Nanobody designs against a Flavobacterium immunity protein

The target is immunity protein 27 of a polymorphic toxin system, from Flavobacterium.

Target sequence: MKFNIELKSDENLLIGSWKMDGGKVVVDEVCERIEKLKDNYLKKVTVDKSGWEILYQDPKDKRYWLLFYSNSEYHGGSAPTLKMITQTEVTEKFGLLK

Starting nanobody, numbered sequentially along the chain: QVQLVESGGGLVQAGGSLTLSCVASGRTFSIVSMGWFRQAPGKEREFVAAIMWSGDSTNYADSVKGRFTISRDDAKNTVYLQMNSLKPEETAVYYCAASRYPFSEGSIELANYWGQGTQVTVSS

Structure prediction before any mutation:
Amino acid sequence: MKFNIELKSDENLLIGSWKMDGGKVVVDEVCERIEKLKDNYLKKVTVDKSGWEILYQDPKDKRYWLLFYSNSEYHGGSAPTLKMITQTEVTEKFGLLK
Amino acid sequence: QVQLVESGGGLVQAGGSLTLSCVASGRTFSIVSMGWFRQAPGKEREFVAAIMWSGDSTNYADSVKGRFTISRDDAKNTVYLQMNSLKPEETAVYYCAASRYPFSEGSIELANYWGQGTQVTVSS
């Protein structure tokens, strides 16, 4: 249980998914894991102007992770994606960090 | 666990204005977006407006665009709905909602937390 709330060194992309079932949203296990990671493990660094892209950092290995909601571009309602990004990508999206 | 408390409802004449407030408490760091829904007597609860918890992206139902404004005060964990040029058909119970996912039009099922509602009555 606790093991599932940390990121492995070889992980670089978690794609959550959900669907409507009987008028209710049913999320998959990846969505739940992303929620636990962002709430209990990852450290929030900053957010873009819109609020749709959020930068986190892994406190153990210092890798950067971008949380974004990819389905929002195509559908109402959106599922989260958590993607490891490089320092160069961090600078390009958010500028220099303090 | 997030708790939401609405305030600011009341009676207003058509054409008037009213500001609703919603204060969030508890595990508010888990919230991605907040918004307002409303339910008129005998009707289903419908989307009104949403705002991203971090950032300035907003989304409105077509029926309220240009008249309603959603905003946020991060220091107070509060979301506001400024309602201008109110119409009698906007009489409803207005509910604050919060989600771990972004709200969009038609996404009532994404709401994880709801307030108790505040009555808005617009007299003709």

Every structure and every verdict on binding here comes from computation, and none from measurement.

Design 1. We begin in the nanobody's CDR1 with S30T, where the serine only grazes the target's helical residues K38 and D39. For this variant, we'd expect binding to be stronger than the starting design's. T30 rests against target D39, and nanobody Y101 gains contact with target W18 and E35, though nanobody L110 loses target V25. Threonine's extra methyl group probably fills a little space beside the helix. This becomes our baseline, the best design so far.

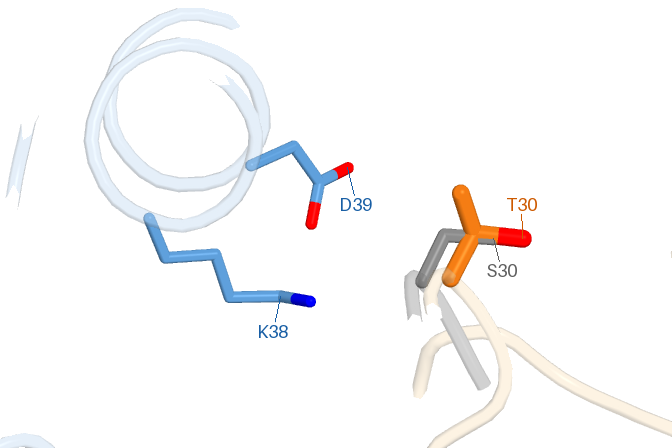
S30T beside target K38 and D39, with the old side chain gray, the new one orange and target residues blue. Dashes in these pictures mark polar contacts in a single prediction; the text follows the consensus of the predictions, so the two can differ.

Design 2. S104G removes a CDR3 side chain that brushes the target's H75–G77 loop. Taken alone, this variant may well bind as tightly as the baseline. The glycine still skims target H75 and G76, while nanobody S57 and Y101 add contacts with target W52 and C31, respectively. The serine seems to contribute little, and the baseline stands.

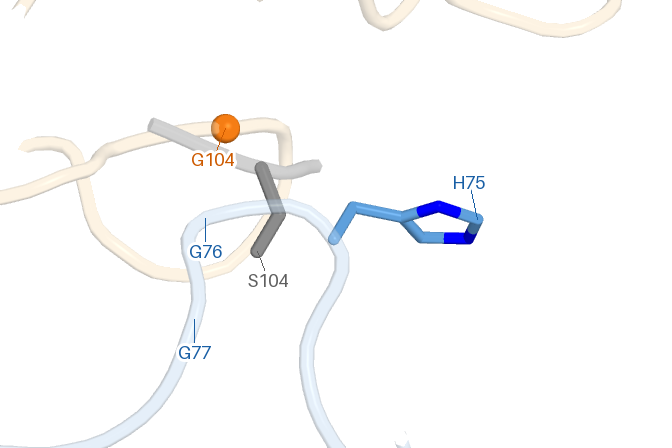
S104G with target H75, G76 and G77.

Design 3. Now to CDR2 and D56I. The aspartate forms a salt bridge with target K49, and its backbone hydrogen-bonds to those of K49 and S50. Honestly, the modelled mutant looks like a big step backward. It cannot be placed reliably on the target, so we have no new contacts to read. Isoleucine has no charge to offer the lysine, and its branched shape may disturb the backbone pairing. We keep D56.

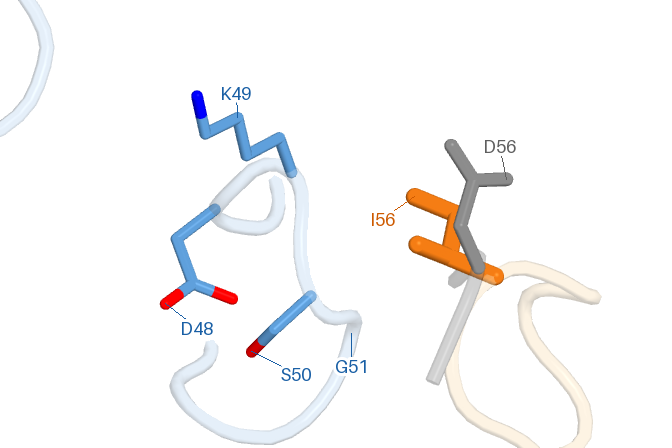
D56I with target D48, K49, S50 and G51.

Design 4. D56S puts a small polar residue in place of that same partner of target K49 and S50. Predicted affinity relative to the baseline falls. The serine keeps the backbone pairing with K49 and adds a hydrogen bond to its backbone, but the salt bridge and the S50 pairing go. Both replacements remove the negative charge, which suggests that it matters here. D56 stays.

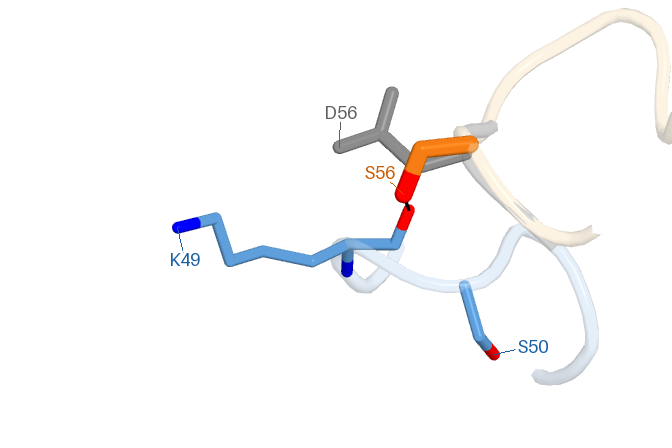
D56S with target K49 and S50.

Design 5. L110R replaces a CDR3 leucine that lies against W18, on a target strand. Here the replacement sharply lowers predicted binding, and no dependable bound structure emerges. Leucine is a natural partner for tryptophan's broad nonpolar face, whereas arginine is probably too long, or too costly to shield from water, at this spot. We keep the leucine.

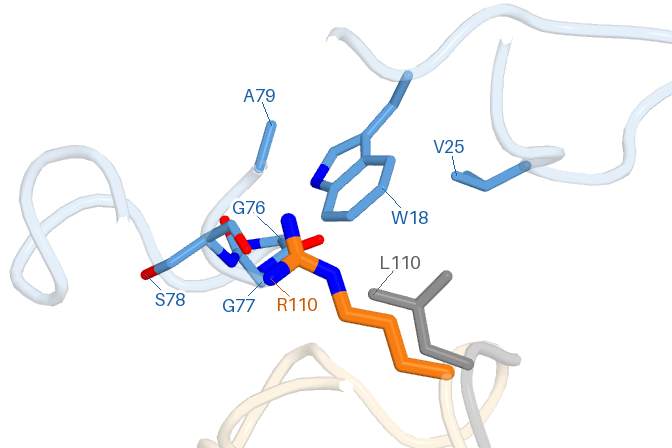
L110R, laid onto the earlier design's pose, with target W18, V25 and G76–A79.

Design 6. We pair V32Q in CDR1 with E109D in CDR3. The valine touches target Y69, and the glutamate has no lasting contact. For this variant, we'd expect stronger binding than the baseline's. Q32 still touches Y69, while D109 settles against target K24 and V25 and hydrogen-bonds to the V25 backbone. Nanobody T30 gains a backbone hydrogen bond to target K38, and nanobody D56 nestles against target K49, although nanobody R100 comes near the like-charged K38. The shorter acid may suit the target's strand, but we can't divide the credit. Both replacements enter the baseline.

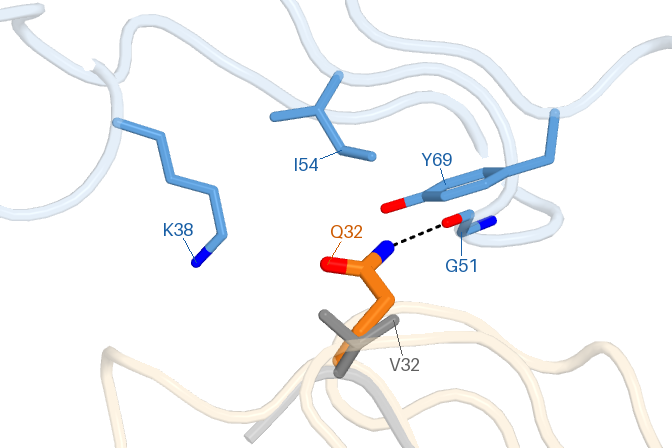
V32Q with target K38, G51, I54 and Y69.

Design 7. S54A and D56Y in CDR2 come together with P102Q and L110Q in CDR3. On the target, S54 hydrogen-bonds to K44 and touches V47, D56 pairs with K49, P102 lies against W52 and Y69, and L110 against W18 and V25. This variant may well bind far less tightly than the baseline, and its placement is uncertain. It gives up a hydroxyl and a charge, and makes two nonpolar contacts polar. Any of these could be responsible, and none is kept.

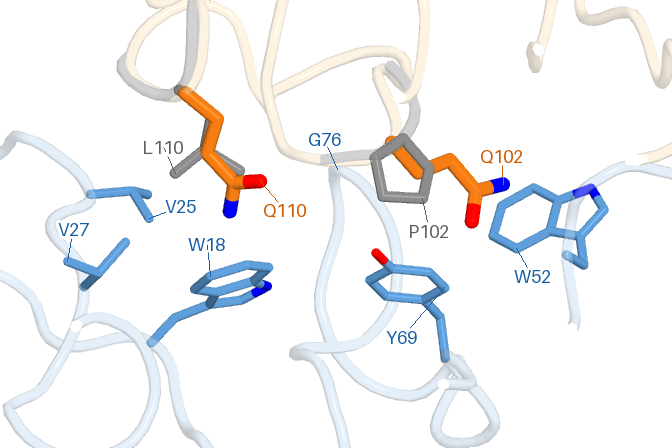
P102Q and L110Q, laid onto the earlier design's pose, with target W18, V25, W52 and Y69.

Design 8. T30S restores the original serine, replacing a threonine that touches target D39 and makes a backbone hydrogen bond to K38. The modelled mutant looks like a step backward. Serine again only grazes those two residues. We have now seen this exchange in both directions, which supports the idea that the methyl group helps seat CDR1 on the helix. T30 stays.

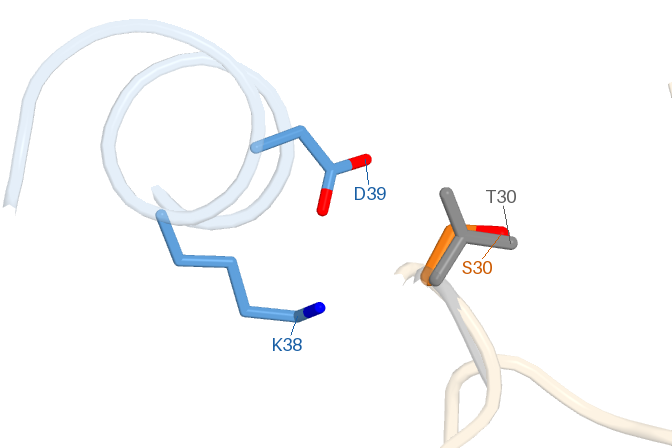
T30S with target K38 and D39.

Design 9. This one combines F29M, M52F, Y101W and S104G, spanning all three CDRs. On the target, F29 touches D39, M52 touches G51 and W52, Y101 sits among W18, V27, E35 and P80, and S104 brushes the H75–G77 loop. Predicted affinity falls steeply, with no trustworthy bound arrangement. S104G was harmless earlier, so suspicion rests on the others. Bulkier rings at 52 and 101 might crowd the interface, but we can't single out either. The baseline stands.

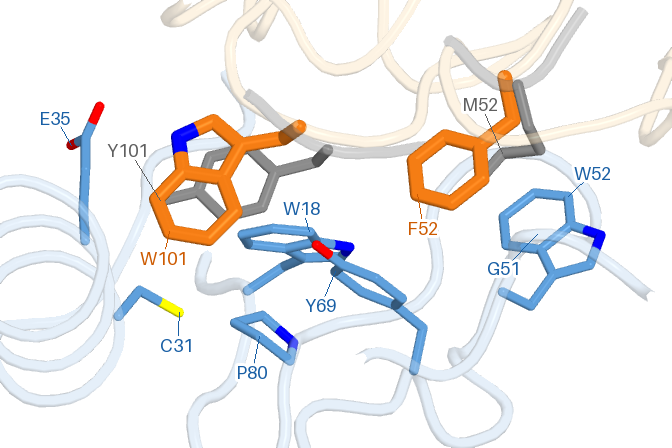
Y101W and M52F with target W18, E35, G51, W52 and P80.

Design 10. E105P replaces a CDR3 glutamate that has no persistent contact with the target. Here the replacement keeps predicted binding steady. The proline makes no lasting contact either, and nanobody Q32 loses touch with target Y69. The loop apparently tolerates proline's restricted backbone, but we leave the baseline as it is.

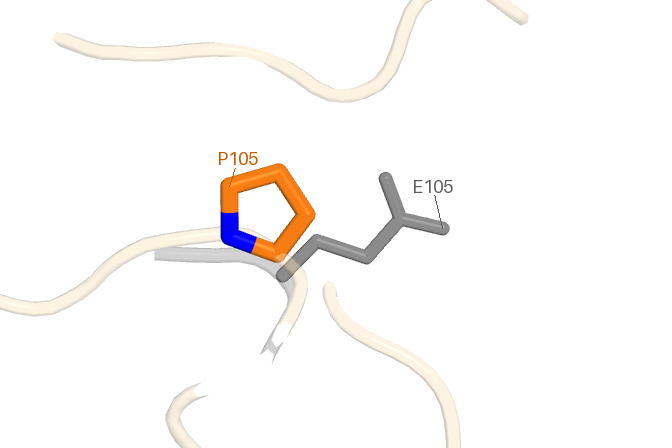
E105P, with no target residue close enough to draw.

Design 11. We combine Q32I, S104G, S107R and D109E. Q32 touches target Y69, S104 brushes the target's H75–G77 loop, S107 has no regular partner, and D109 holds target K24 and V25. We'd expect binding on par with the baseline's. I32 reaches target K38 as well as Y69, nanobody P102 gains target S78, and G104 and R107 make only glancing contacts. E109 trades the V25 hydrogen bond for contact with target M20, and nanobody T30, D56 and R100 each lose an interaction. Gains and losses may cancel, and nothing is carried forward.

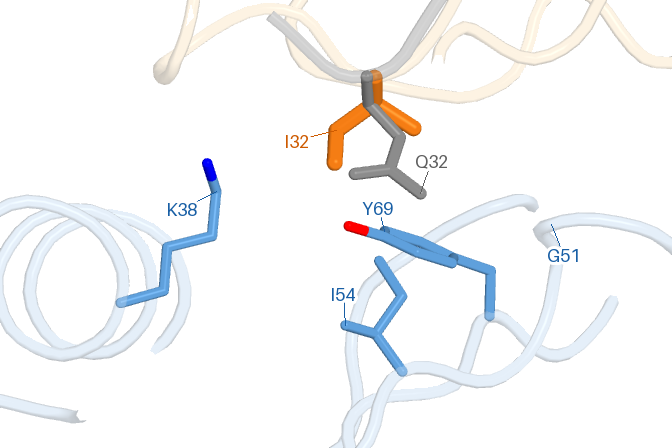
Q32I with target K38, G51, I54 and Y69.

Design 12. G106D adds a charged side chain to CDR3, where the glycine just skims target H75. Taken alone, this variant may well bind much less tightly than the baseline. No convincing complex is modelled. Glycine permits backbone shapes that other residues find difficult, so the loop as it stands may need that freedom. The baseline is unchanged.

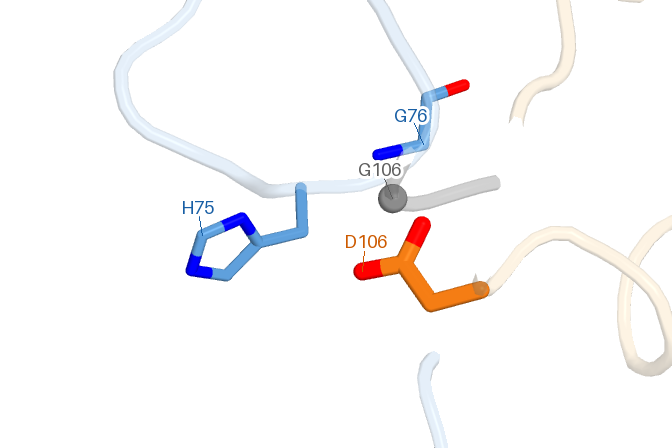
G106D with target H75 and G76.

Design 13. Now G106D and E105P come with M34V in CDR1 and A111V in CDR3. Of the old residues, G106 skims target H75 and the rest have no sustained contact. Honestly, the modelled mutant looks like an improvement. D106 only brushes target H75 and G76, and the other three still make no lasting contact, so the contacts don't explain the gain. Perhaps the neighboring proline or the valines shape the loop to accommodate the aspartate. Evidently a replacement's effect can depend on its company, and all four enter the baseline.

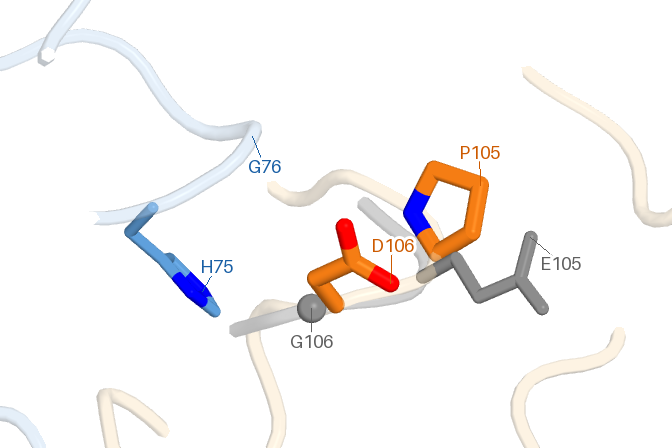
G106D and E105P with target H75 and G76.

Design 14. Next are F29S, T30S, S104G and D109E. F29 and T30 lean on target D39, and T30 also bonds to K38. S104 now hydrogen-bonds to the backbone of target G77, and D109 to that of V25. Predicted affinity relative to the baseline falls a long way. S30 keeps the K38 bond, but both CDR1 residues lose D39, G104 loses its contact, and E109 only grazes target V25 and H75. Nanobody R100 loses a salt bridge to target D39, Y101 a hydrogen bond to target E35, and L110 its contact with target V25. The hold on both helix and strand probably loosens, and we keep none of these.

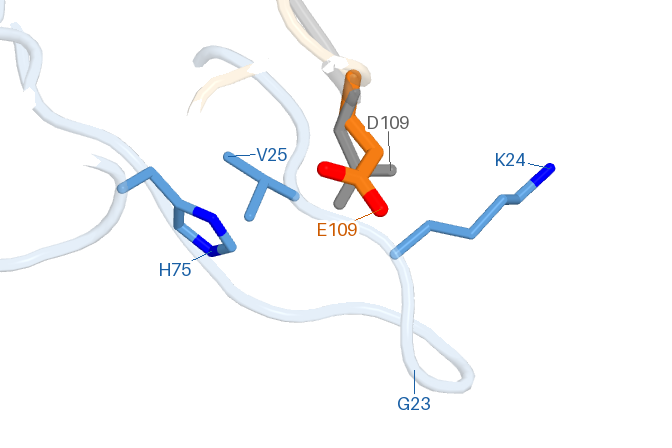
D109E with target G23, K24, V25 and H75.

Design 15. S104G by itself removes the serine that bonds to the backbone of target G77. Here predicted binding holds steady. The glycine has no lasting contact, and nanobody L110 slips off target V25. That hydrogen bond seems dispensable, which points to the other replacements as the trouble in design 14. The baseline retains S104.

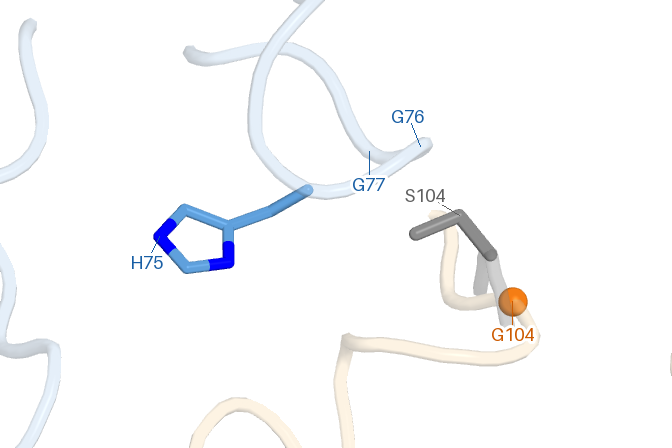
S104G with target H75, G76 and G77.

Design 16. S107Y puts an aromatic ring where a CDR3 serine makes no consistent contact. For this variant, we'd expect binding to be stronger than the baseline's. The tyrosine has no steady target partner either. Instead, nanobody F103 meets target W52 and nanobody D106 meets target V25, while nanobody Q32, R100 and L110 lose contacts with target Y69, E35 and V25, respectively. The effect is probably indirect, through the shape of CDR3. We adopt it.

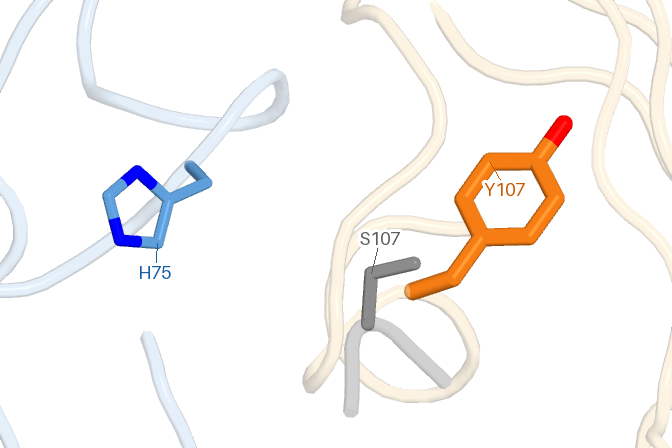
S107Y with target H75.

That makes design 16 the best overall, with a confidently modelled interface and much stronger predicted binding than the start. It carries S30T, V32Q, M34V, E105P, G106D, S107Y, E109D and A111V.

Final sequence: QVQLVESGGGLVQAGGSLTLSCVASGRTFTIQSVGWFRQAPGKEREFVAAIMWSGDSTNYADSVKGRFTISRDDAKNTVYLQMNSLKPEETAVYYCAASRYPFSPDYIDLVNYWGQGTQVTVSS

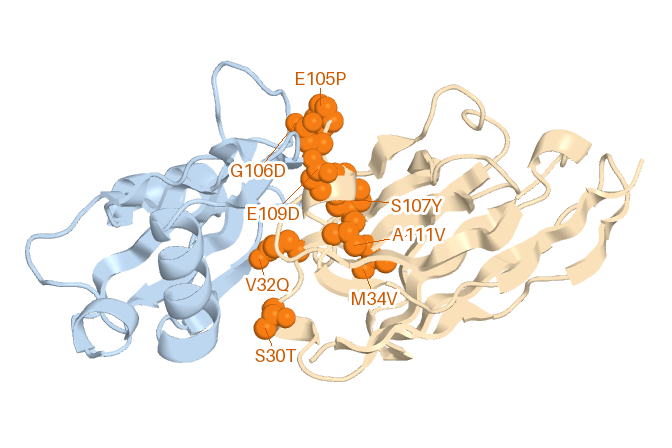
The whole final complex, with the target pale blue, the nanobody pale orange and side chains that differ from the start as orange spheres.

So what does this target want? The predictions most clearly favor threonine at nanobody position 30 against the K38–D39 stretch of target helix, aspartate at 56 for target K49, and nonpolar leucine at 110 against target W18. They also favor tyrosine at 107, apparently for its influence on the loop.

Other contacts carry the modelled interface but were never varied alone. Nanobody M52, P102 and F103 gather nonpolar surface around target W52, and Y101 lies among target W18, V27 and P80 while hydrogen-bonding to E35. Nanobody F29 and R100 meet target D39 with a ring and a positive charge. The small polar S54 and S57 bond to target K44 and W52, and the short acid D109 bonds to the backbone of target V25.

The predictions argue against removing the charge at nanobody position 56, putting arginine at 110, trimming 30 to serine, or introducing aspartate at 106 without its accompanying replacements. Positions 104 and 105 look more forgiving, tolerating glycine and proline, respectively.